# Substitutions in a minibinder against phosphoglycerate mutase

Target, phosphoglycerate mutase: MLLYFVRHGKTEWNEEGRFQGANGDSPLLKEAYADISKLGQVLAPITFDKAFSSDLKRAKDTAQLLMANNHKPQVITETKALREWALGKLEGQKISLVEAIYPSQMQAFRQNLGIFRPHLFEAESVFQATHRLETFLKENLSLHEKHVLLVGHGAHLTASIRHLLGYEPARLRASGGLDNASLTILETDDLRHYKLLSWNDTSHYKS

Starting design, a 70-residue minibinder: SSEAARKRKRRAILALLREQRRLQGGSDDDEEEDEAVMAAADKLLGSSGVDFDELLEDQRAHISVLAASV

Predicted starting complex, target first:
Amino acid sequence: MLLYFVRHGKTEWNEEGRFQGANGDSPLLKEAYADISKLGQVLAPITFDKAFSSDLKRAKDTAQLLMANNHKPQVITETKALREWALGKLEGQKISLVEAIYPSQMQAFRQNLGIFRPHLFEAESVFQATHRLETFLKENLSLHEKHVLLVGHGAHLTASIRHLLGYEPARLRASGGLDNASLTILETDDLRHYKLLSWNDTSHYKS
Amino acid sequence: SSEAARKRKRRAILALLREQRRLQGGSDDDEEEDEAVMAAADKLLGSSGVDFDELLEDQRAHISVLAASV
Repeated sequence: MLLYFVRHGKTEWNEEGRFQGANGDSPLLKEAYADISKLGQVLAPITFDKAFSSDLKRAKDTAQLLMANNHKPQVITETKALREWALGKLEGQKISLVEAIYPSQMQAFRQNLGIFRPHLFEAESVFQATHRLETFLKENLSLHEKHVLLVGHGAHLTASIRHLLGYEPARLRASGGLDNASLTILETDDLRHYKLLSWNDTSHYKS
Repeated sequence: SSEAARKRKRRAILALLREQRRLQGGSDDDEEEDEAVMAAADKLLGSSGVDFDELLEDQRAHISVLAASV
């Protein structure tokens, strides 16, 4: 089974350097539609057995555009399990301002989730964020699927995919994250052990 | 009063912010940045004194790292 993870296209709040989270939202940029369409052309010959997206508009719109380019489009099932990290009080704030206020904790959130203290922000814990994807996959896939599309968000997918690969909390985000409209591919035969085939592939829109 | 407590919290945050800027080689006098940071801090701080103490601890830890790198 191959799992195709896509981070939603670039949004206004991404460009402004703002936290979006599970309750904040902003529209896709005009340039994001072109990048997503290029990814959709790469994915077009793949017949997906199942397609999932976050129920947040930026992810849903990305998933719909990918399927509009597909030779055999699938119905997209929306799920809260693919939502961005619930960031509580951080949502809508400029990242640079929060980094001036909580420099050590923002470094922890970016690079070492082992020392991140989510209660300061009323944010989702590392355990909650990573386990909702793992649980969702086990409850919604039966191992008969060959190709599964999953469209989600940067912080959540980065940590959750590395959790599936067996990384400890301190390493989940230490080596960087996922670009907007990037493609990450995992392989699994049992929904317990995962092999990384491709990480953060942007070759469809970057030269 | 809660107004007086809020005013003391604002002064403490600004003092540490200005120290961070000084240690990074920047101007410690930036009224526009100070206003933006304080507006954001007001939204982040809850009613609990624990939130404020943890904010100060985070900033002081960062200042210690900056001072050690000089």

Nothing was measured in a laboratory, and every structure and outcome described here was predicted by computation.

## Trial 1. Q20H

The substitution Q20H was predicted to be harmful. Q20, in the binder's first helix, had only grazed the target's A100 and P103, and with histidine there the binder could not be placed reliably. So light a contact did not explain the setback, and the starting sequence remained the working design.

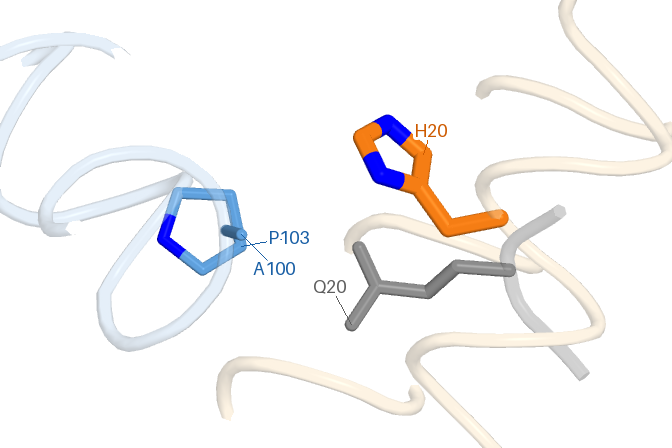
Q20H beside A100 and P103, with the old side chain in gray, the new one in orange and the target's residues in blue. Throughout, dashed lines are the polar contacts of just the one model drawn; the text follows the consensus of the predictions, so the two can differ.

## Trial 2. K43W, L44K and L55W

Together, K43W, L44K and L55W were predicted to destabilize the complex severely. In the binder's second helix, K43 had brushed the target's Q93, while L44 nestled among K89, L90, V98, I101 and Y102 and hydrogen-bonded to K89 through its backbone. L55, in the third helix, also met I101 and Y102. Charge and bulk may have disrupted this largely hydrophobic cluster, although the individual effects could not be separated.

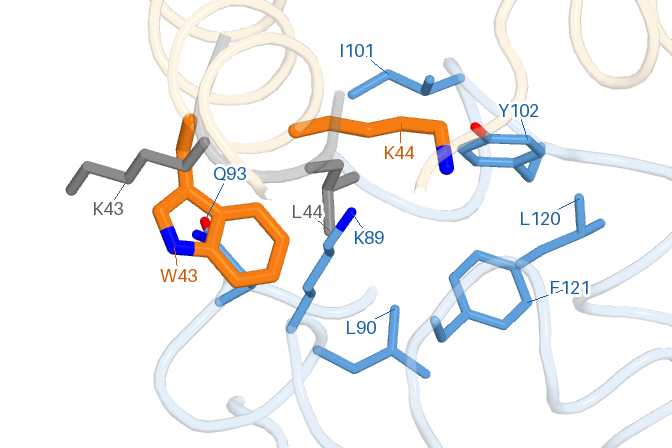
L44K and K43W overlaid on the earlier pose, with target residues including K89, Q93, I101 and Y102.

## Trial 3. L44G and E54M

Pairing L44G with E54M was predicted to be very harmful. Glycine removed the leucine side chain from the hydrophobic cluster, and it also tends to weaken helices. E54, in the binder's third helix, had formed a salt bridge with the target's R117 and rested against L120. Methionine could offer nonpolar contact but no charge, so either loss might have been responsible.

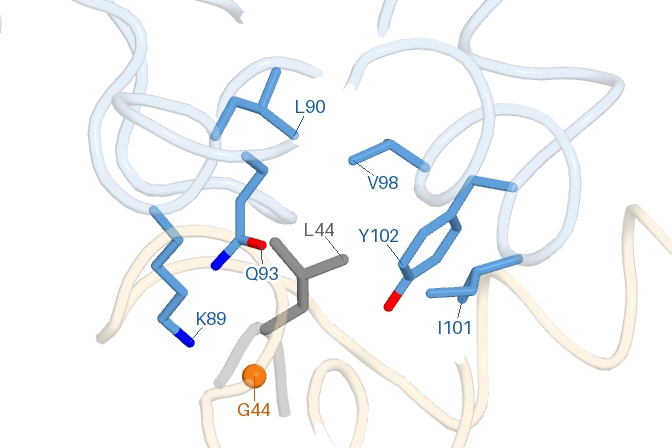
L44G overlaid on the earlier pose, among the target's K89, L90, V98, I101 and Y102.

## Trial 4. D58L and Q59Y

A large destabilization of the complex was predicted for D58L with Q59Y. Both positions lay in the binder's third helix. D58 had sat against the target's Y102, S104 and Q105, its side chain hydrogen-bonding to the backbone of S104 and Q105, while Q59 bonded to the backbone of A100. Leucine cannot make such side-chain bonds and tyrosine has a different reach, which may explain why no dependable binding arrangement emerged.

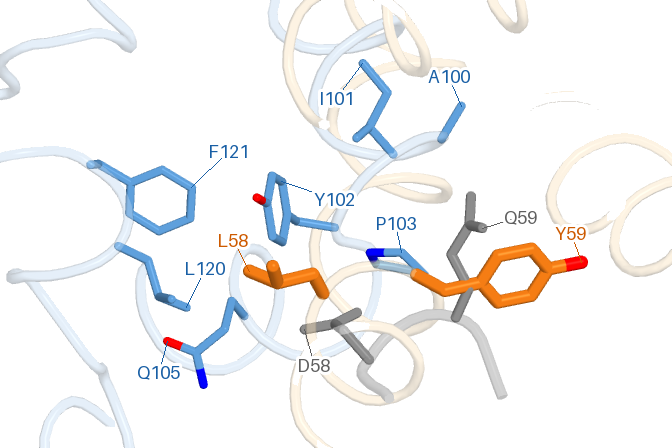
D58L and Q59Y overlaid on the earlier pose, near the target's A100, Y102, P103 and Q105.

## Trial 5. G46Q, D51Y and H62Y

The combination of G46Q, D51Y and H62Y was predicted to be strongly harmful. G46, in a binder loop, had lightly touched the target's K89. In the third helix, D51 had formed a salt bridge with that lysine, and H62 had leaned on P103. Reduced loop flexibility, the missing charge and the larger rings were all possible causes, and the trial did not distinguish them.

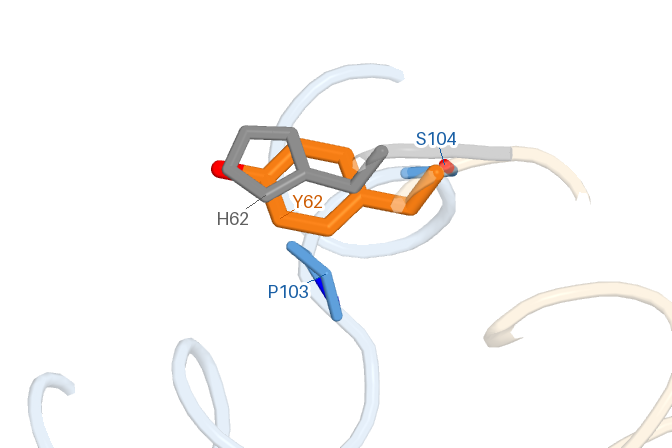
H62Y beside the target's P103 and S104.

## Trial 6. D58L

On its own, D58L was predicted to destabilize the complex greatly, so it could have accounted for trial 4 without Q59Y. Leucine resembles aspartate in size and branching but cannot accept hydrogen bonds. The result suggested that the target's backbone at S104 and Q105 needed a polar partner, and that filling the space was insufficient.

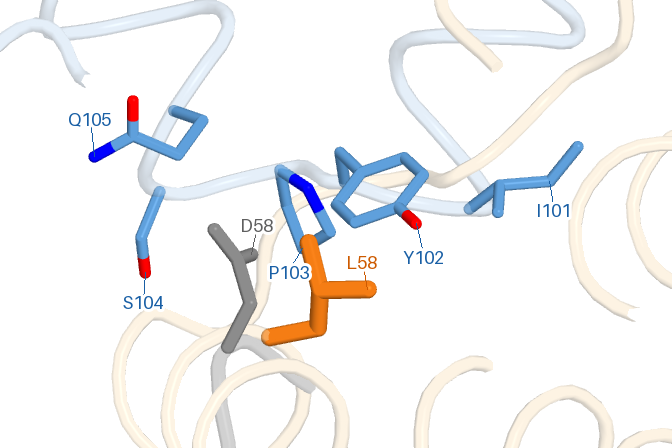
D58L overlaid on the earlier pose, next to the target's Y102, S104 and Q105.

## Trial 7. L17D and A61N

L17D and A61N were jointly predicted to do considerable harm. L17, in the binder's first helix, had only skimmed the target's A100, and A61, in the third, had done the same at S104. These marginal contacts explained little. Aspartate and asparagine both favor helices less than the residues they replaced, so the binder's own fold may have suffered.

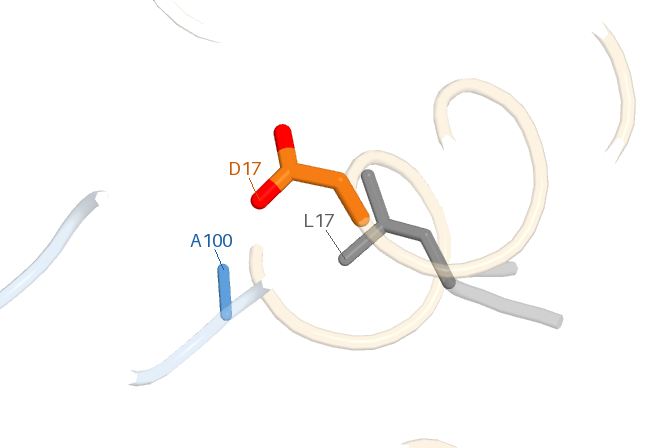
L17D near the target's A100.

## Trial 8. K43R

Although chemically conservative, K43R was predicted to be harmful. The binder's lysine had made just a glancing contact with the target's Q93, and arginine preserved its positive charge. The variant nevertheless lacked a trustworthy pose, for reasons the contacts did not reveal.

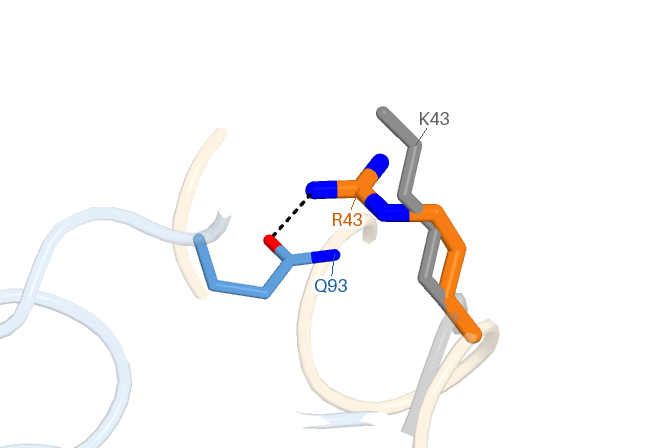
K43R beside the target's Q93.

## Trial 9. Q59F and A68S

For Q59F with A68S, the prediction was a sharply destabilized complex. Phenylalanine could not reproduce the hydrogen bond from the binder's Q59 to the backbone of the target's A100. A68, late in the third helix, had no persistent contact with the target. Q59F was therefore the likelier cause, although it was not tested alone.

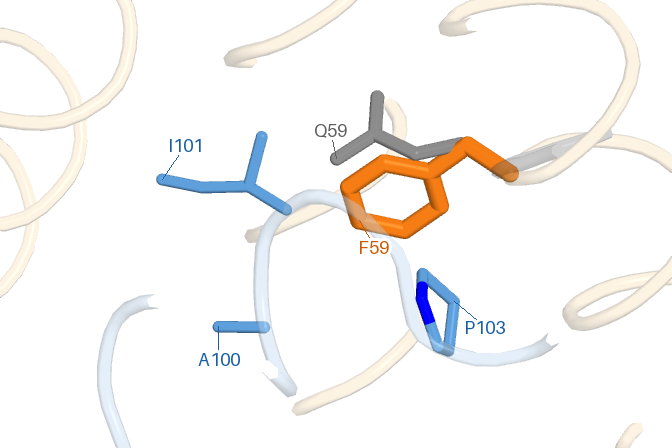
Q59F near the target's A100, I101 and P103.

## Trial 10. Q59A and A61G

Q59A combined with A61G was predicted to be highly harmful. Alanine removed the amide that had bonded to the target's A100 backbone, this time without adding bulk, which again pointed to a role for that bond. However, glycine at binder position 61, near the target's S104, could also have loosened the third helix.

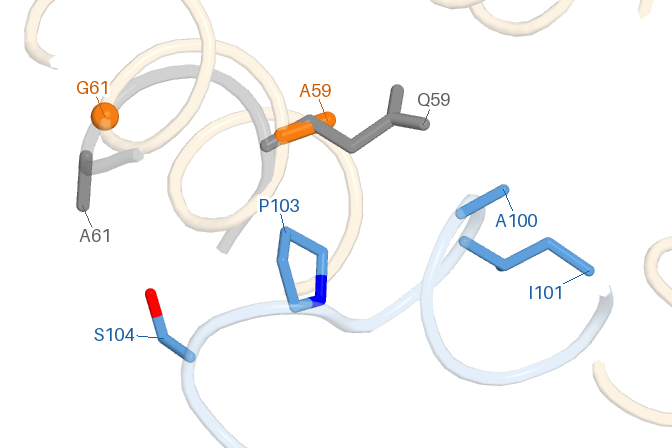
Q59A and A61G with the target's A100, I101, P103 and S104.

## Trial 11. L44Y, E54Q and E57L

Introducing L44Y, E54Q and E57L was predicted to destabilize the complex markedly. Tyrosine may have fitted poorly where the binder's L44 met the target's L90, V98, I101 and Y102. Glutamine kept the shape of E54 but lacked the charge for its salt bridge with the target's R117, and E57L removed another acid that had just reached that arginine. Both packing and electrostatics were plausible explanations.

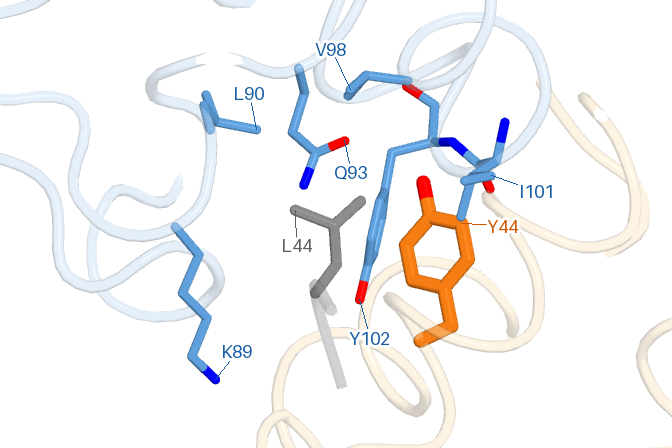
L44Y overlaid on the earlier pose, among the target's K89, L90, V98, I101 and Y102.

## Trial 12. E54G and Q59Y

Great harm was predicted from E54G together with Q59Y. Glycine gave up both the salt bridge to the target's R117 and the contact with L120, while tyrosine replaced the amide that bonded to A100. The binder's third helix thus lost polar attachments at separate sites, and neither substitution could be singled out.

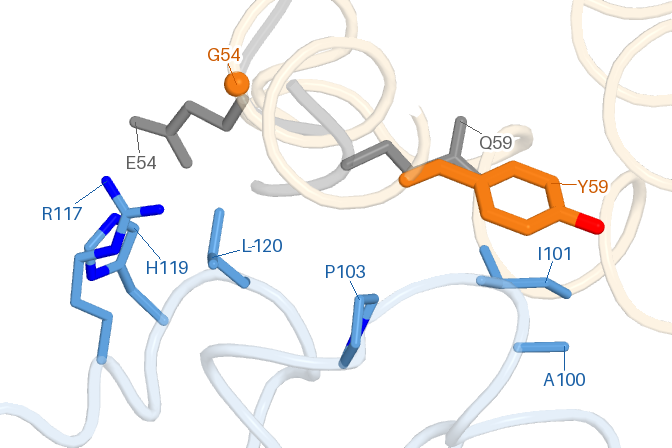
Q59Y and E54G with the target's A100, I101, R117 and L120.

## Trial 13. D58S

D58S alone was predicted to destabilize the complex severely. Serine can hydrogen-bond, but it is shorter than aspartate and uncharged. Taken with D58L, this suggested that polarity alone was not enough, and that the binder needed the reach or charge of a carboxylate to engage the target's backbone at S104 and Q105. The working design was still the starting sequence.

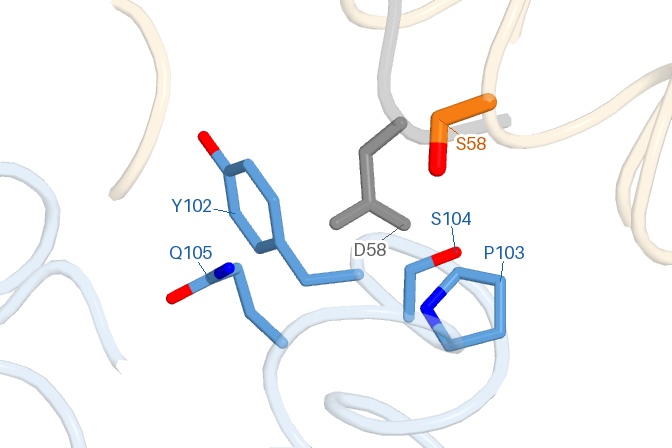
D58S next to the target's Y102, P103, S104 and Q105.

## Trial 14. A40V

The substitution A40V was predicted to be helpful. A40, in the binder's second helix, had contacted only the target's L97, whereas valine reached Q93 and I101 as well. Its additional methyl groups probably filled spare room over this mostly nonpolar surface. The salt bridge between the binder's D51 and the target's K89 disappeared, suggesting that it was dispensable. A40V entered the working design.

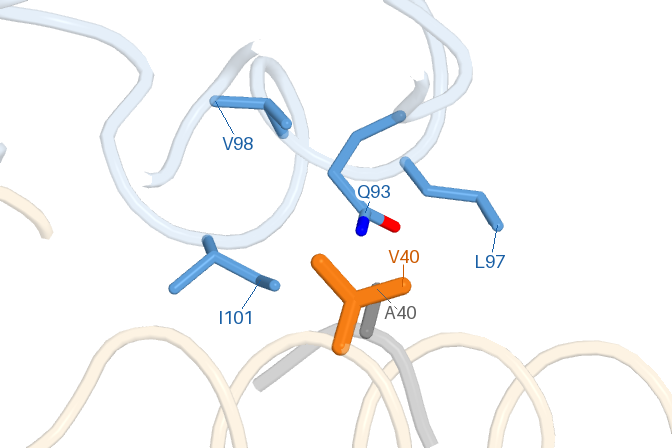
A40V against the target's Q93, L97, V98 and I101.

## Trial 15. Q20Y and H62I

Added to the new working design, Q20Y and H62I were predicted to be very harmful, and neither was kept. The binder's Q20 had brushed the target's A100 and P103, and H62 had rested on the same proline. A large ring and a branched side chain may have crowded this spot, but the variant gave no reliable pose in which to check.

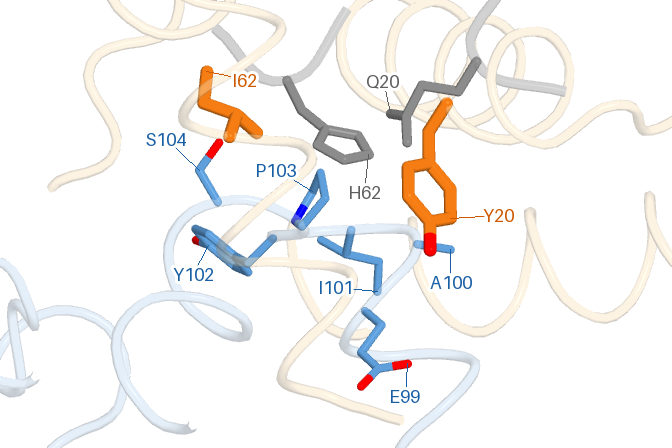
H62I and Q20Y overlaid on the earlier pose, around the target's A100, P103 and S104.

## Trial 16. D51L, H62S and V70Q

As a group, D51L, H62S and V70Q were predicted to stabilize the complex. The binder's D51 by then only grazed the target's Y102, and leucine in its place made a hydrophobic contact with L120. Serine at position 62 kept the contact with P103, while the terminal position 70 had no steady contact before or after. Elsewhere, the binder's L44 lost touch with the target's V98. The new leucine pairing offered a plausible reason for the gain, but it was not isolated. All three substitutions were carried forward.

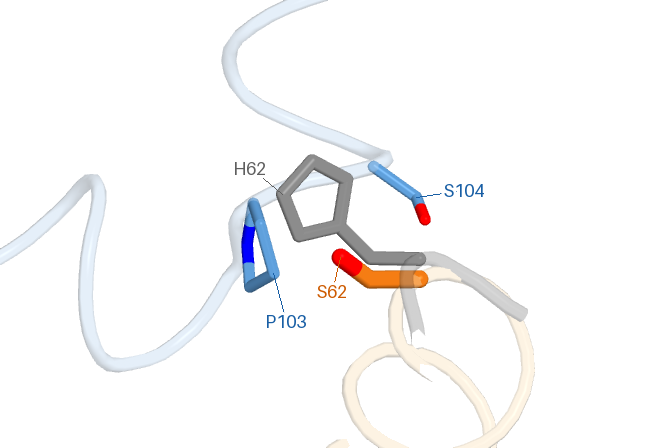
H62S beside the target's P103 and S104.

## Trial 17. E33F and A61L

E33F with A61L was predicted to be helpful. E33, in the binder's second helix, had scarcely reached the target's A100, whereas phenylalanine lay against both L97 and A100. The binder's L17 also settled onto A100. Leucine at position 61, like the alanine before it, merely brushed the target's S104. Wider coverage of the hydrophobic surface was the likeliest explanation, although the helix-favoring leucine may have contributed. Both substitutions joined the working design.

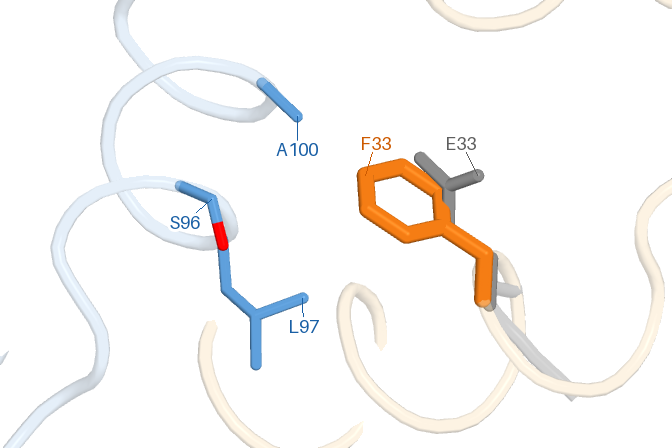
E33F against the target's S96, L97 and A100.

## Trial 18. V37A

V37A was predicted to destabilize the complex greatly. V37, in the binder's second helix, had pressed against the target's I101, and with alanine the binder's placement became uncertain. Losing the methyl groups probably left a gap over I101, the converse of what A40V had achieved one turn away. Valine was retained.

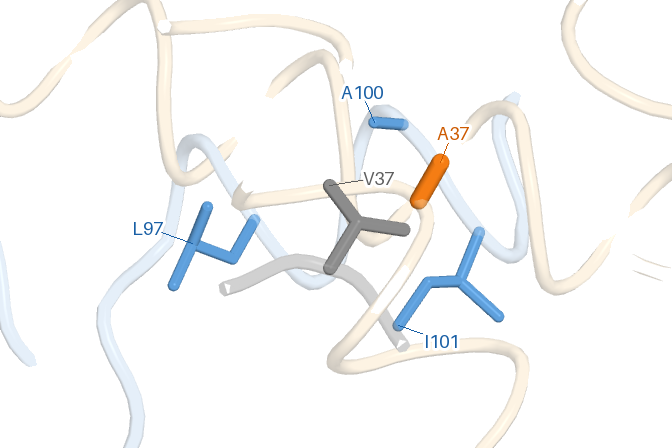
V37A overlaid on the earlier pose, near the target's L97, A100 and I101.

## The final design and the target's preferences

The best design was that of trial 17, carrying E33F, A40V, D51L, A61L, H62S and V70Q. Its complex was predicted to be far more favorable than the starting one, and its interface was modelled with confidence.

Final design: SSEAARKRKRRAILALLREQRRLQGGSDDDEEFDEAVMAVADKLLGSSGVLFDELLEDQRLSISVLAASQ

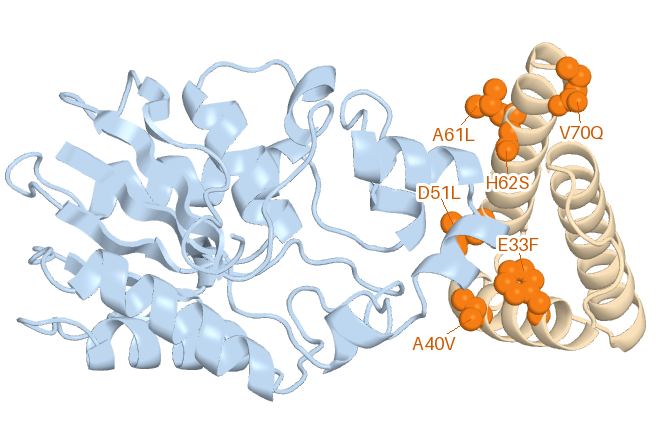
The final complex, with the target in pale blue, the binder in pale orange and the side chains that differ from the start as orange spheres.

The predictions favored close hydrophobic coverage of the target's L97, A100, I101 and Y102, supplied by the binder's L17, F33, A36, V37, V40, A41, L44 and L55. Valine was preferred to alanine at both 37 and 40, each tested alone. An aromatic ring at 33 and a leucine at 51, facing the target's L120, belonged to favorable combinations.

Beside this patch, the predictions favored precisely placed polar groups. The clearest case was the binder's D58, bonded to the target's backbone at S104 and Q105, where neither leucine nor serine served. The binder's Q59 bonded to the backbone of A100 and I101, and E54 paired with R117. Near the target's P103, the best design had glutamine at 20 and a small serine at 62, whose backbone bonded to S104.

On these predictions, a designer should avoid shrinking V37, replacing D58, or introducing Q20H or K43R. Keeping L44, E54 and Q59 also appeared prudent, since every variant that altered them fared much worse, although always in company with other substitutions.